Student: The target is a head-closure protein from an unclassified Caudoviricetes phage, and the binder is an 82-residue minibinder.

Target: MADQFDYAKTRATVERLLKKFGAAGTVYERAETGGTDALGNALPDTTGKAIAGFITPLLPYSTSTQLTTYERDNVKAGDMYAYFHSEELVDINMLVDANGSTWRVQSIKSLTSNSGVNVFQKLMLRK

Starting binder: GSEEEKLSAKQIRLLRDFLVPLIVIIKEEIRELRKKGEDFDEDEFNEDIRDMKPLIKLLSEFLKRNGLDEFAKAELEFVFNN

How do they sit together?

Tutor: The binder's first helix lays Leu14 and Phe18 against target Tyr83 and Phe120, while its Asp17 pairs with target Lys122. Its second helix offers acids to target Arg16 and Lys20, and its N-terminal loop runs beside target Phe5. All structures and rankings here are computed, so any statement about binding is a prediction rather than a measurement.

Student: Each round swaps binder residues in the baseline, the best design so far. What about D51I with E75R?

Tutor: Asp51 forms a salt bridge with target Arg16; Glu75 has no steady contact. The pair ranks worse, with no reliable pose. Isoleucine cannot balance arginine's charge, which may contribute.

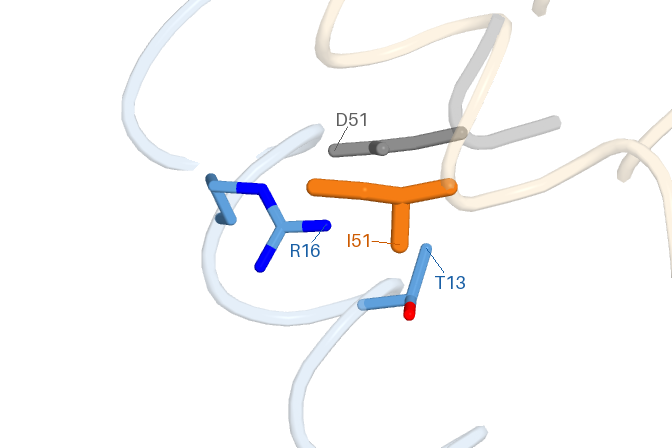
D51I overlaid on the earlier pose near target Thr13 and Arg16, with the old side chain gray, the new orange and the target blue. Each close-up shows one of several predicted models, with close polar atoms joined by dashes; a bond that most other predictions lack is treated as absent in the text.

Student: And E3D with R65Q?

Tutor: Glu3 touches target Asn114, and Arg65 pairs with target Asp3. The ranking is about the same, so the baseline stays. Neither replacement holds a contact, suggesting those interactions are dispensable here.

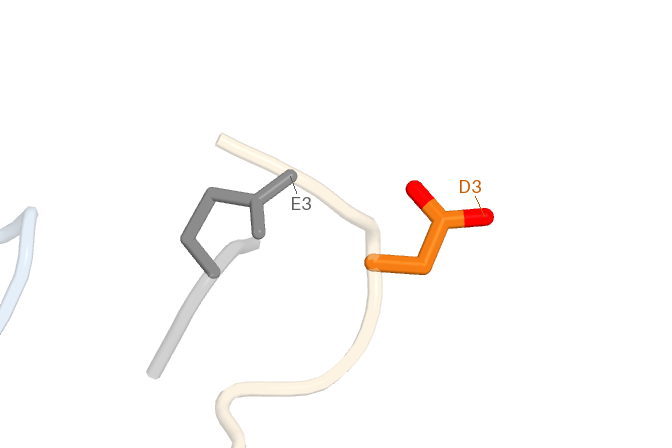
E3D, with the old binder overlaid on the new pose and no target residue close enough to draw.

Student: What do F18L and I26L do?

Tutor: Phe18 nestles among target Val14, Leu18, Tyr83 and Phe120; Ile26 meets target Phe21. This ranks worse, and the placement is uncertain. Both swaps stay hydrophobic, so shape may matter, at either position.

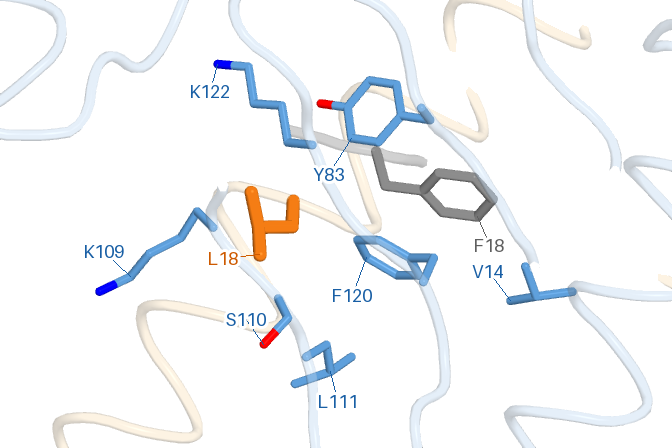
F18L amid target residues including Val14, Tyr83 and Phe120.

Student: Suppose E3D comes with D51E.

Tutor: Glu3 again starts against target Asn114, and Asp51 against target Arg16. The design ranks better and becomes the baseline. Binder Asp3 hydrogen-bonds to target Ser115 and touches Val117, while Glu51 keeps the salt bridge. Glutamate's longer reach may help, though neither swap is tested alone.

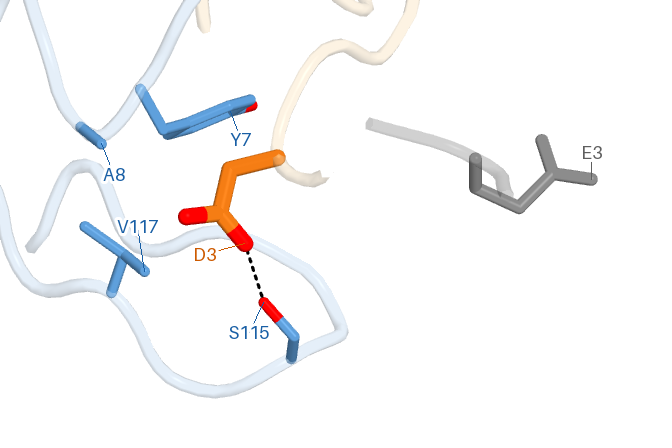
E3D near target Tyr7, Ala8, Ser115 and Val117, with the old binder overlaid on the new pose.

Student: How about F18V, E51Y and F62I?

Tutor: Phe18 occupies its hydrophobic patch, Glu51 pairs with target Arg16, and Phe62 touches target Asp3. Together they rank far worse, without a trustworthy pose. Valine may underfill the patch, and tyrosine gives up the charge.

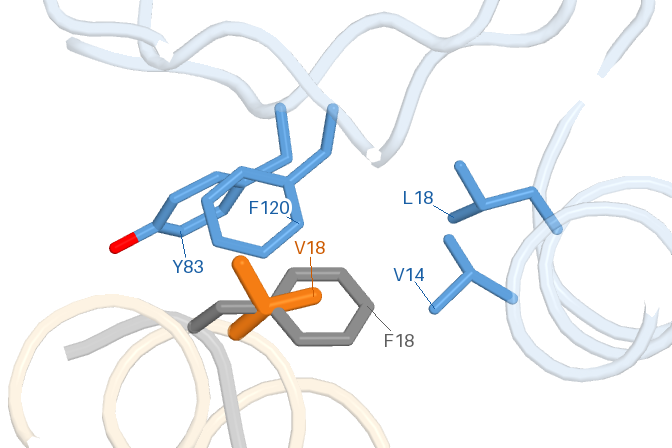
F18V among target Val14, Leu18, Tyr83 and Phe120.

Student: And E5Q, D17I and F45V?

Tutor: Glu5 hydrogen-bonds to the target backbone at Gln4, Phe5 and Asn114. Asp17 bonds to target Ser64, Thr65, Gln66, Tyr83 and Lys122, and Phe45 rests on target Phe21. The result ranks far worse, its placement unresolved. Isoleucine cannot sustain Asp17's polar network, one plausible cause.

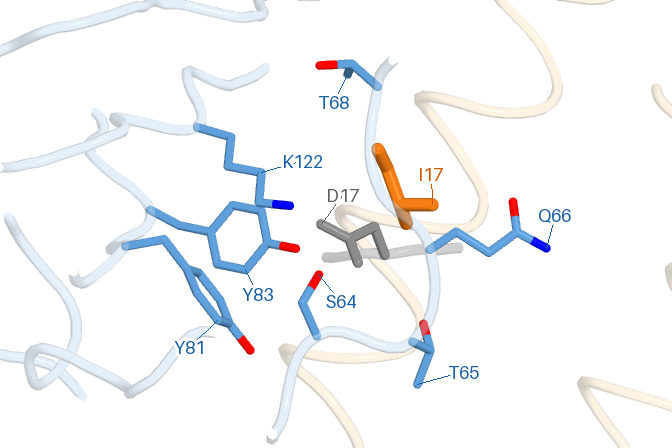
D17I near target residues including Ser64, Thr65, Tyr83 and Lys122.

Student: What happens with F18L, L59V and F62Q?

Tutor: Phe18 sits against target Val14, Tyr83 and Phe120, Phe62 touches target Asp3, and Leu59 has no regular partner. This ranks better, and all three carry forward. Binder Leu18 keeps the ring's contacts, Val59 and Gln62 make no steady ones, and Glu51 gains target Thr13. The contacts don't clearly explain the improvement.

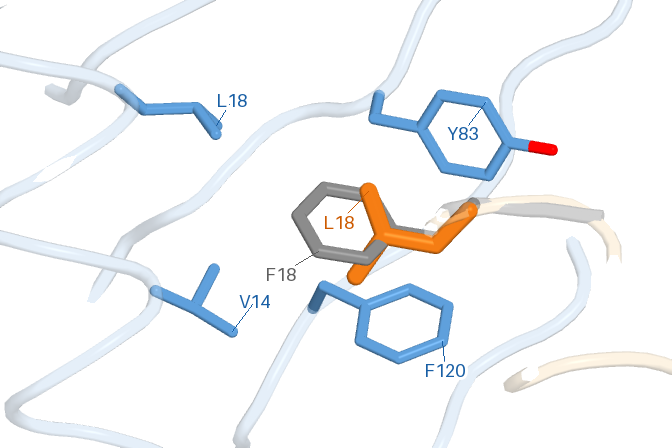
F18L beside target Val14, Leu18, Tyr83 and Phe120.

Student: What of L22F with I26L?

Tutor: Leu22 lies against target Leu17 and Leu18, and Ile26 against target Phe21. They rank far worse, yielding no dependable pose. A bulkier ring or shifted branch may fit this helix face poorly.

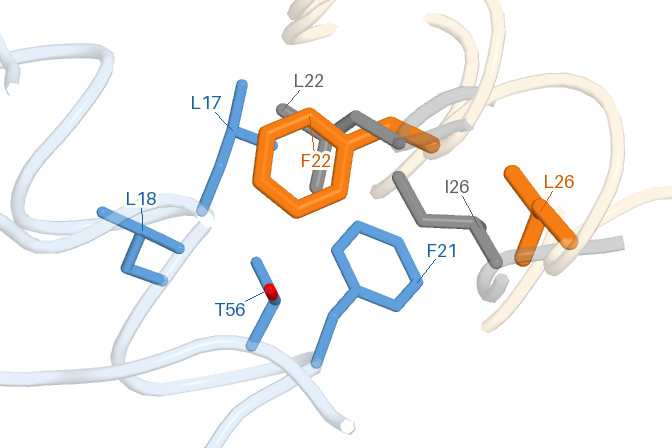
L22F and I26L near target Leu17, Leu18, Phe21 and Thr56.

Student: And E5I with L18F?

Tutor: Glu5 currently contacts target Gln4, and binder Leu18 fills the patch by target Phe120. The ranking hardly moves, so the baseline stands. Ile5 still touches Gln4, and Phe18 makes leucine's contacts. Position 18 apparently accepts either large hydrophobe.

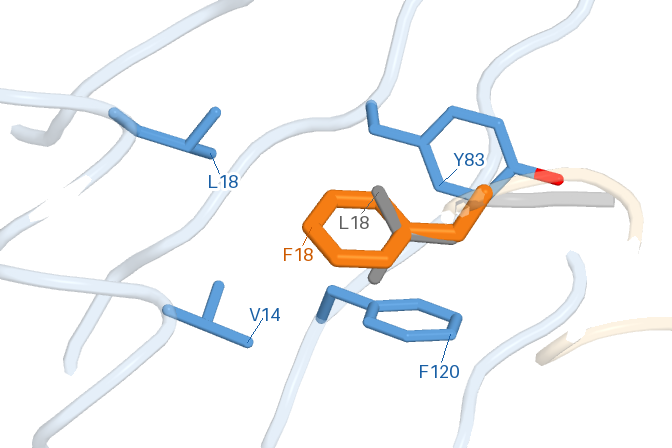
L18F among target Val14, Leu18, Tyr83 and Phe120.

Student: How do E5D and E51Y fare?

Tutor: Glu5 contacts target Gln4; Glu51 bonds to target Thr13 and Arg16. The variant ranks far worse and cannot be placed reliably. Removing the acid at 51 again accompanies a drop, though the shorter Asp5 could contribute.

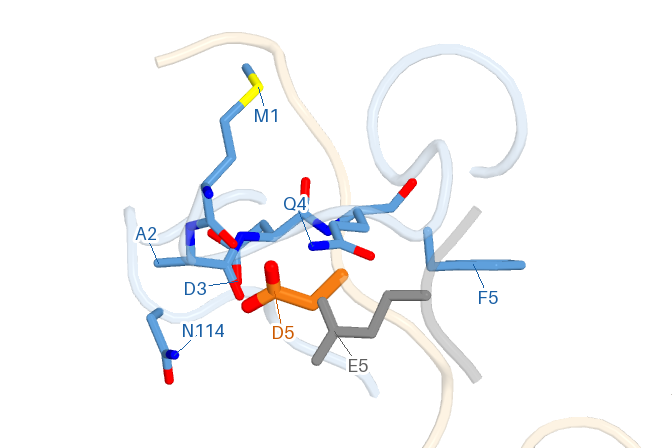
E5D overlaid on the earlier pose, near target residues including Gln4, Phe5 and Asn114.

Student: What about G1S and E4L?

Tutor: Gly1 has no lasting contact, and Glu4 only grazes target Gln4. This ranks far better and becomes the baseline. Ser1 brushes target Ala8, and Leu4 rests against target Asp6. Binder Glu5 gains target Ser113, and Arg65 pairs with target Asp3. Perhaps removing a negative charge near Asp6 helps the loop settle, but the swaps share the credit.

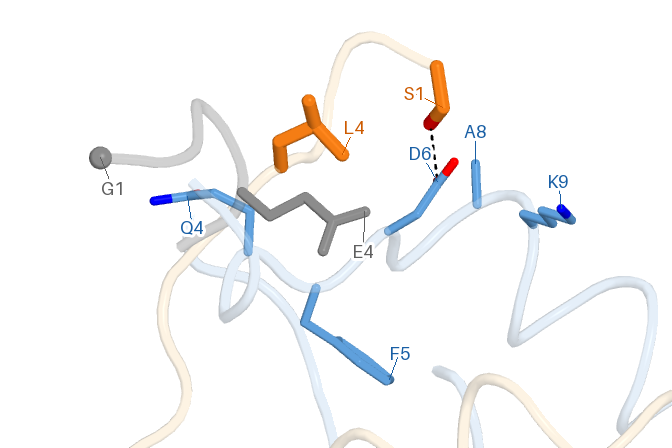
E4L and G1S near target Gln4, Asp6 and Ala8, with the old binder overlaid on the new pose.

Student: And I25Q, E47Q and L58V?

Tutor: Ile25 covers target Thr56 and Pro57, Leu58 meets target Asp3 and Phe5, and Glu47 has no steady partner. The combination ranks far worse. Gln25 turns to target Phe21, hydrogen-bonding to its backbone, and Val58 keeps only Phe5. Reduced nonpolar packing may be the cost.

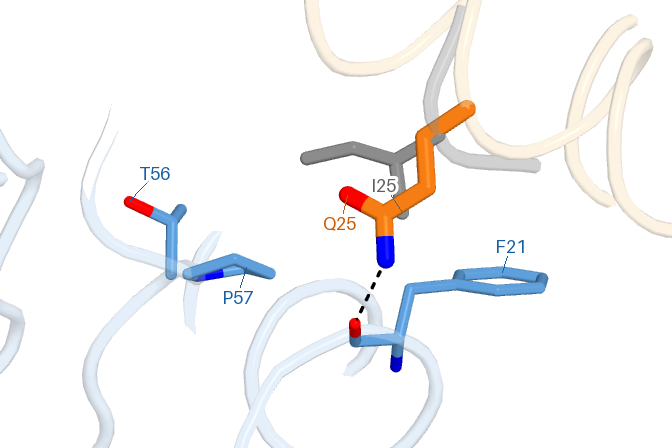
I25Q near target Phe21, Thr56 and Pro57.

Student: What does E5D do alongside F45L?

Tutor: Glu5 now links target Gln4, Phe5, Tyr7, Ser113 and Asn114; Phe45 lies on target Lys20 and Phe21. The pair ranks worse. Leu45 retains Phe21, but Asp5 holds nothing steadily, and binder Asp3 and Leu4 lose contacts too. The loop seems to loosen.

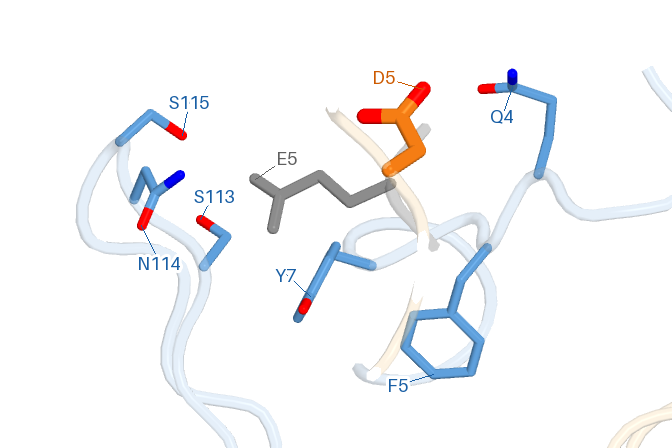
E5D near target residues including Gln4, Phe5, Tyr7 and Asn114.

Student: Suppose L22F and I26L come with K57R.

Tutor: Leu22 touches target Leu17, Ile26 touches target Phe21, and Lys57 has no regular contact. This ranks far worse. Phe22 adds target Leu18 and Leu26 keeps Phe21, but the binder shifts, and its Leu14 loses target Ser110 and Leu111. Extra bulk may dislodge the helix.

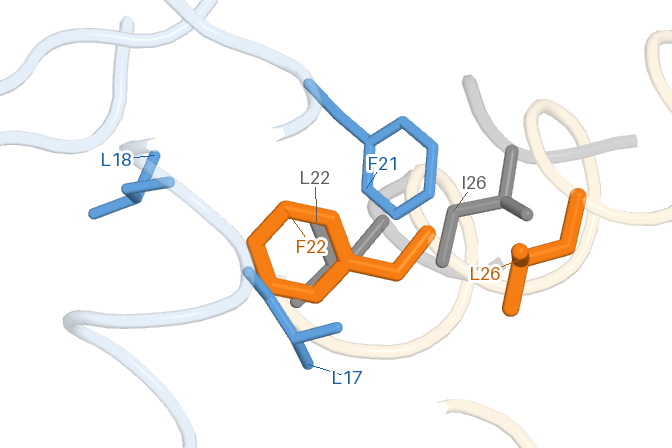
L22F and I26L against target Leu17, Leu18 and Phe21.

Student: And L22Q with L58I?

Tutor: Leu22 meets target Leu17; Leu58 meets target Asp3 and Phe5. They rank far worse, with no convincing pose. A polar amide probably suits this greasy surface badly, though isoleucine's shape could also matter.

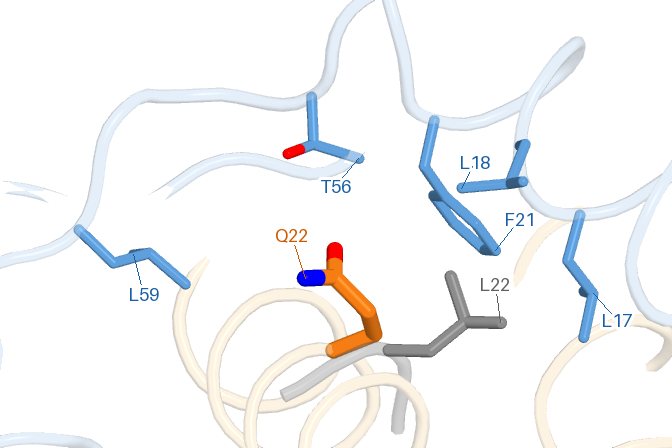
L22Q near target Leu17, Leu18, Phe21, Thr56 and Leu59.

Student: How about I25Q, D43E and L58V?

Tutor: Ile25 lies on target Thr56 and Pro57, Leu58 on target Asp3 and Phe5, and Asp43 on nothing consistently. The design ranks worse. Gln25 bonds to Phe21's backbone and keeps Pro57, while Val58 again loses Asp3. The recurring pair looks responsible, but its members cannot be separated.

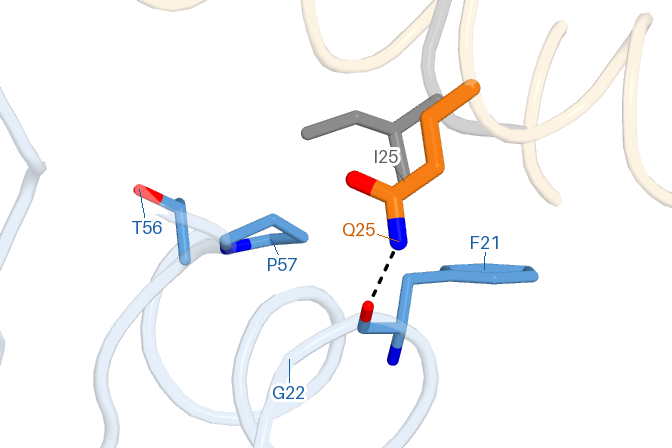
I25Q near target Phe21, Gly22, Thr56 and Pro57.

Student: And L22F, I26L and E61K?

Tutor: Leu22 and Ile26 contact target Leu17 and Phe21 respectively; Glu61 has no steady partner. This ranks far worse, leaving the pose uncertain. The shared L22F and I26L pair is the likely cause.

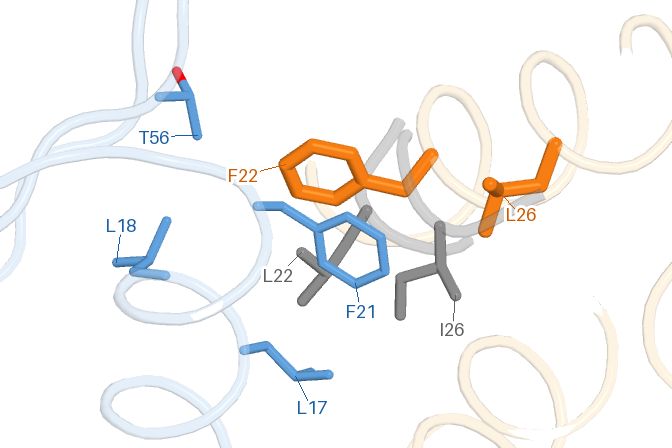
L22F and I26L beside target Leu17, Leu18, Phe21 and Thr56.

Student: Which design comes out best?

Tutor: The one carrying G1S, E3D, E4L, F18L, D51E, L59V and F62Q. It ranks far better than the start, with a confidently predicted interface.

Final binder: SSDLEKLSAKQIRLLRDLLVPLIVIIKEEIRELRKKGEDFDEDEFNEDIREMKPLIKLVSEQLKRNGLDEFAKAELEFVFNN

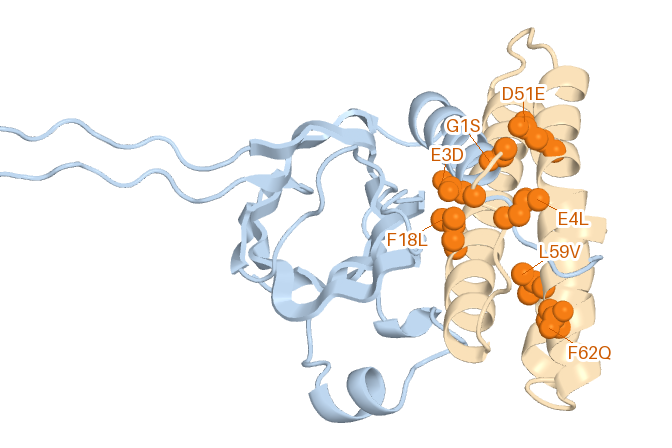
The final complex, with the target pale blue, the binder pale orange and changed side chains as orange spheres.

Student: So what does this target want?

Tutor: The predictions favor a hydrophobic first-helix face: binder Leu14 and leucine or phenylalanine at 18 against target Phe120, Leu22 against Leu17, Ile25 against Pro57, and Ile26 against Phe21. On the second helix, keep Phe45 by target Phe21 and Leu58 by target Phe5.

Around that core, they favor acids facing the target's basic residues: Asp17 for Lys122, Glu44 and Asp48 for Lys20, and Glu51 for Arg16. The best loop combines Ser1, Asp3, Leu4 and Glu5, with backbone hydrogen bonds to target Phe5 and Tyr7.

Avoid uncharged replacements at 17 and 51, valine at 18, aspartate at 5, glutamine at 22 or 25, and L22F with I26L. Each warning comes from combined swaps, so the blame on any single residue remains an inference.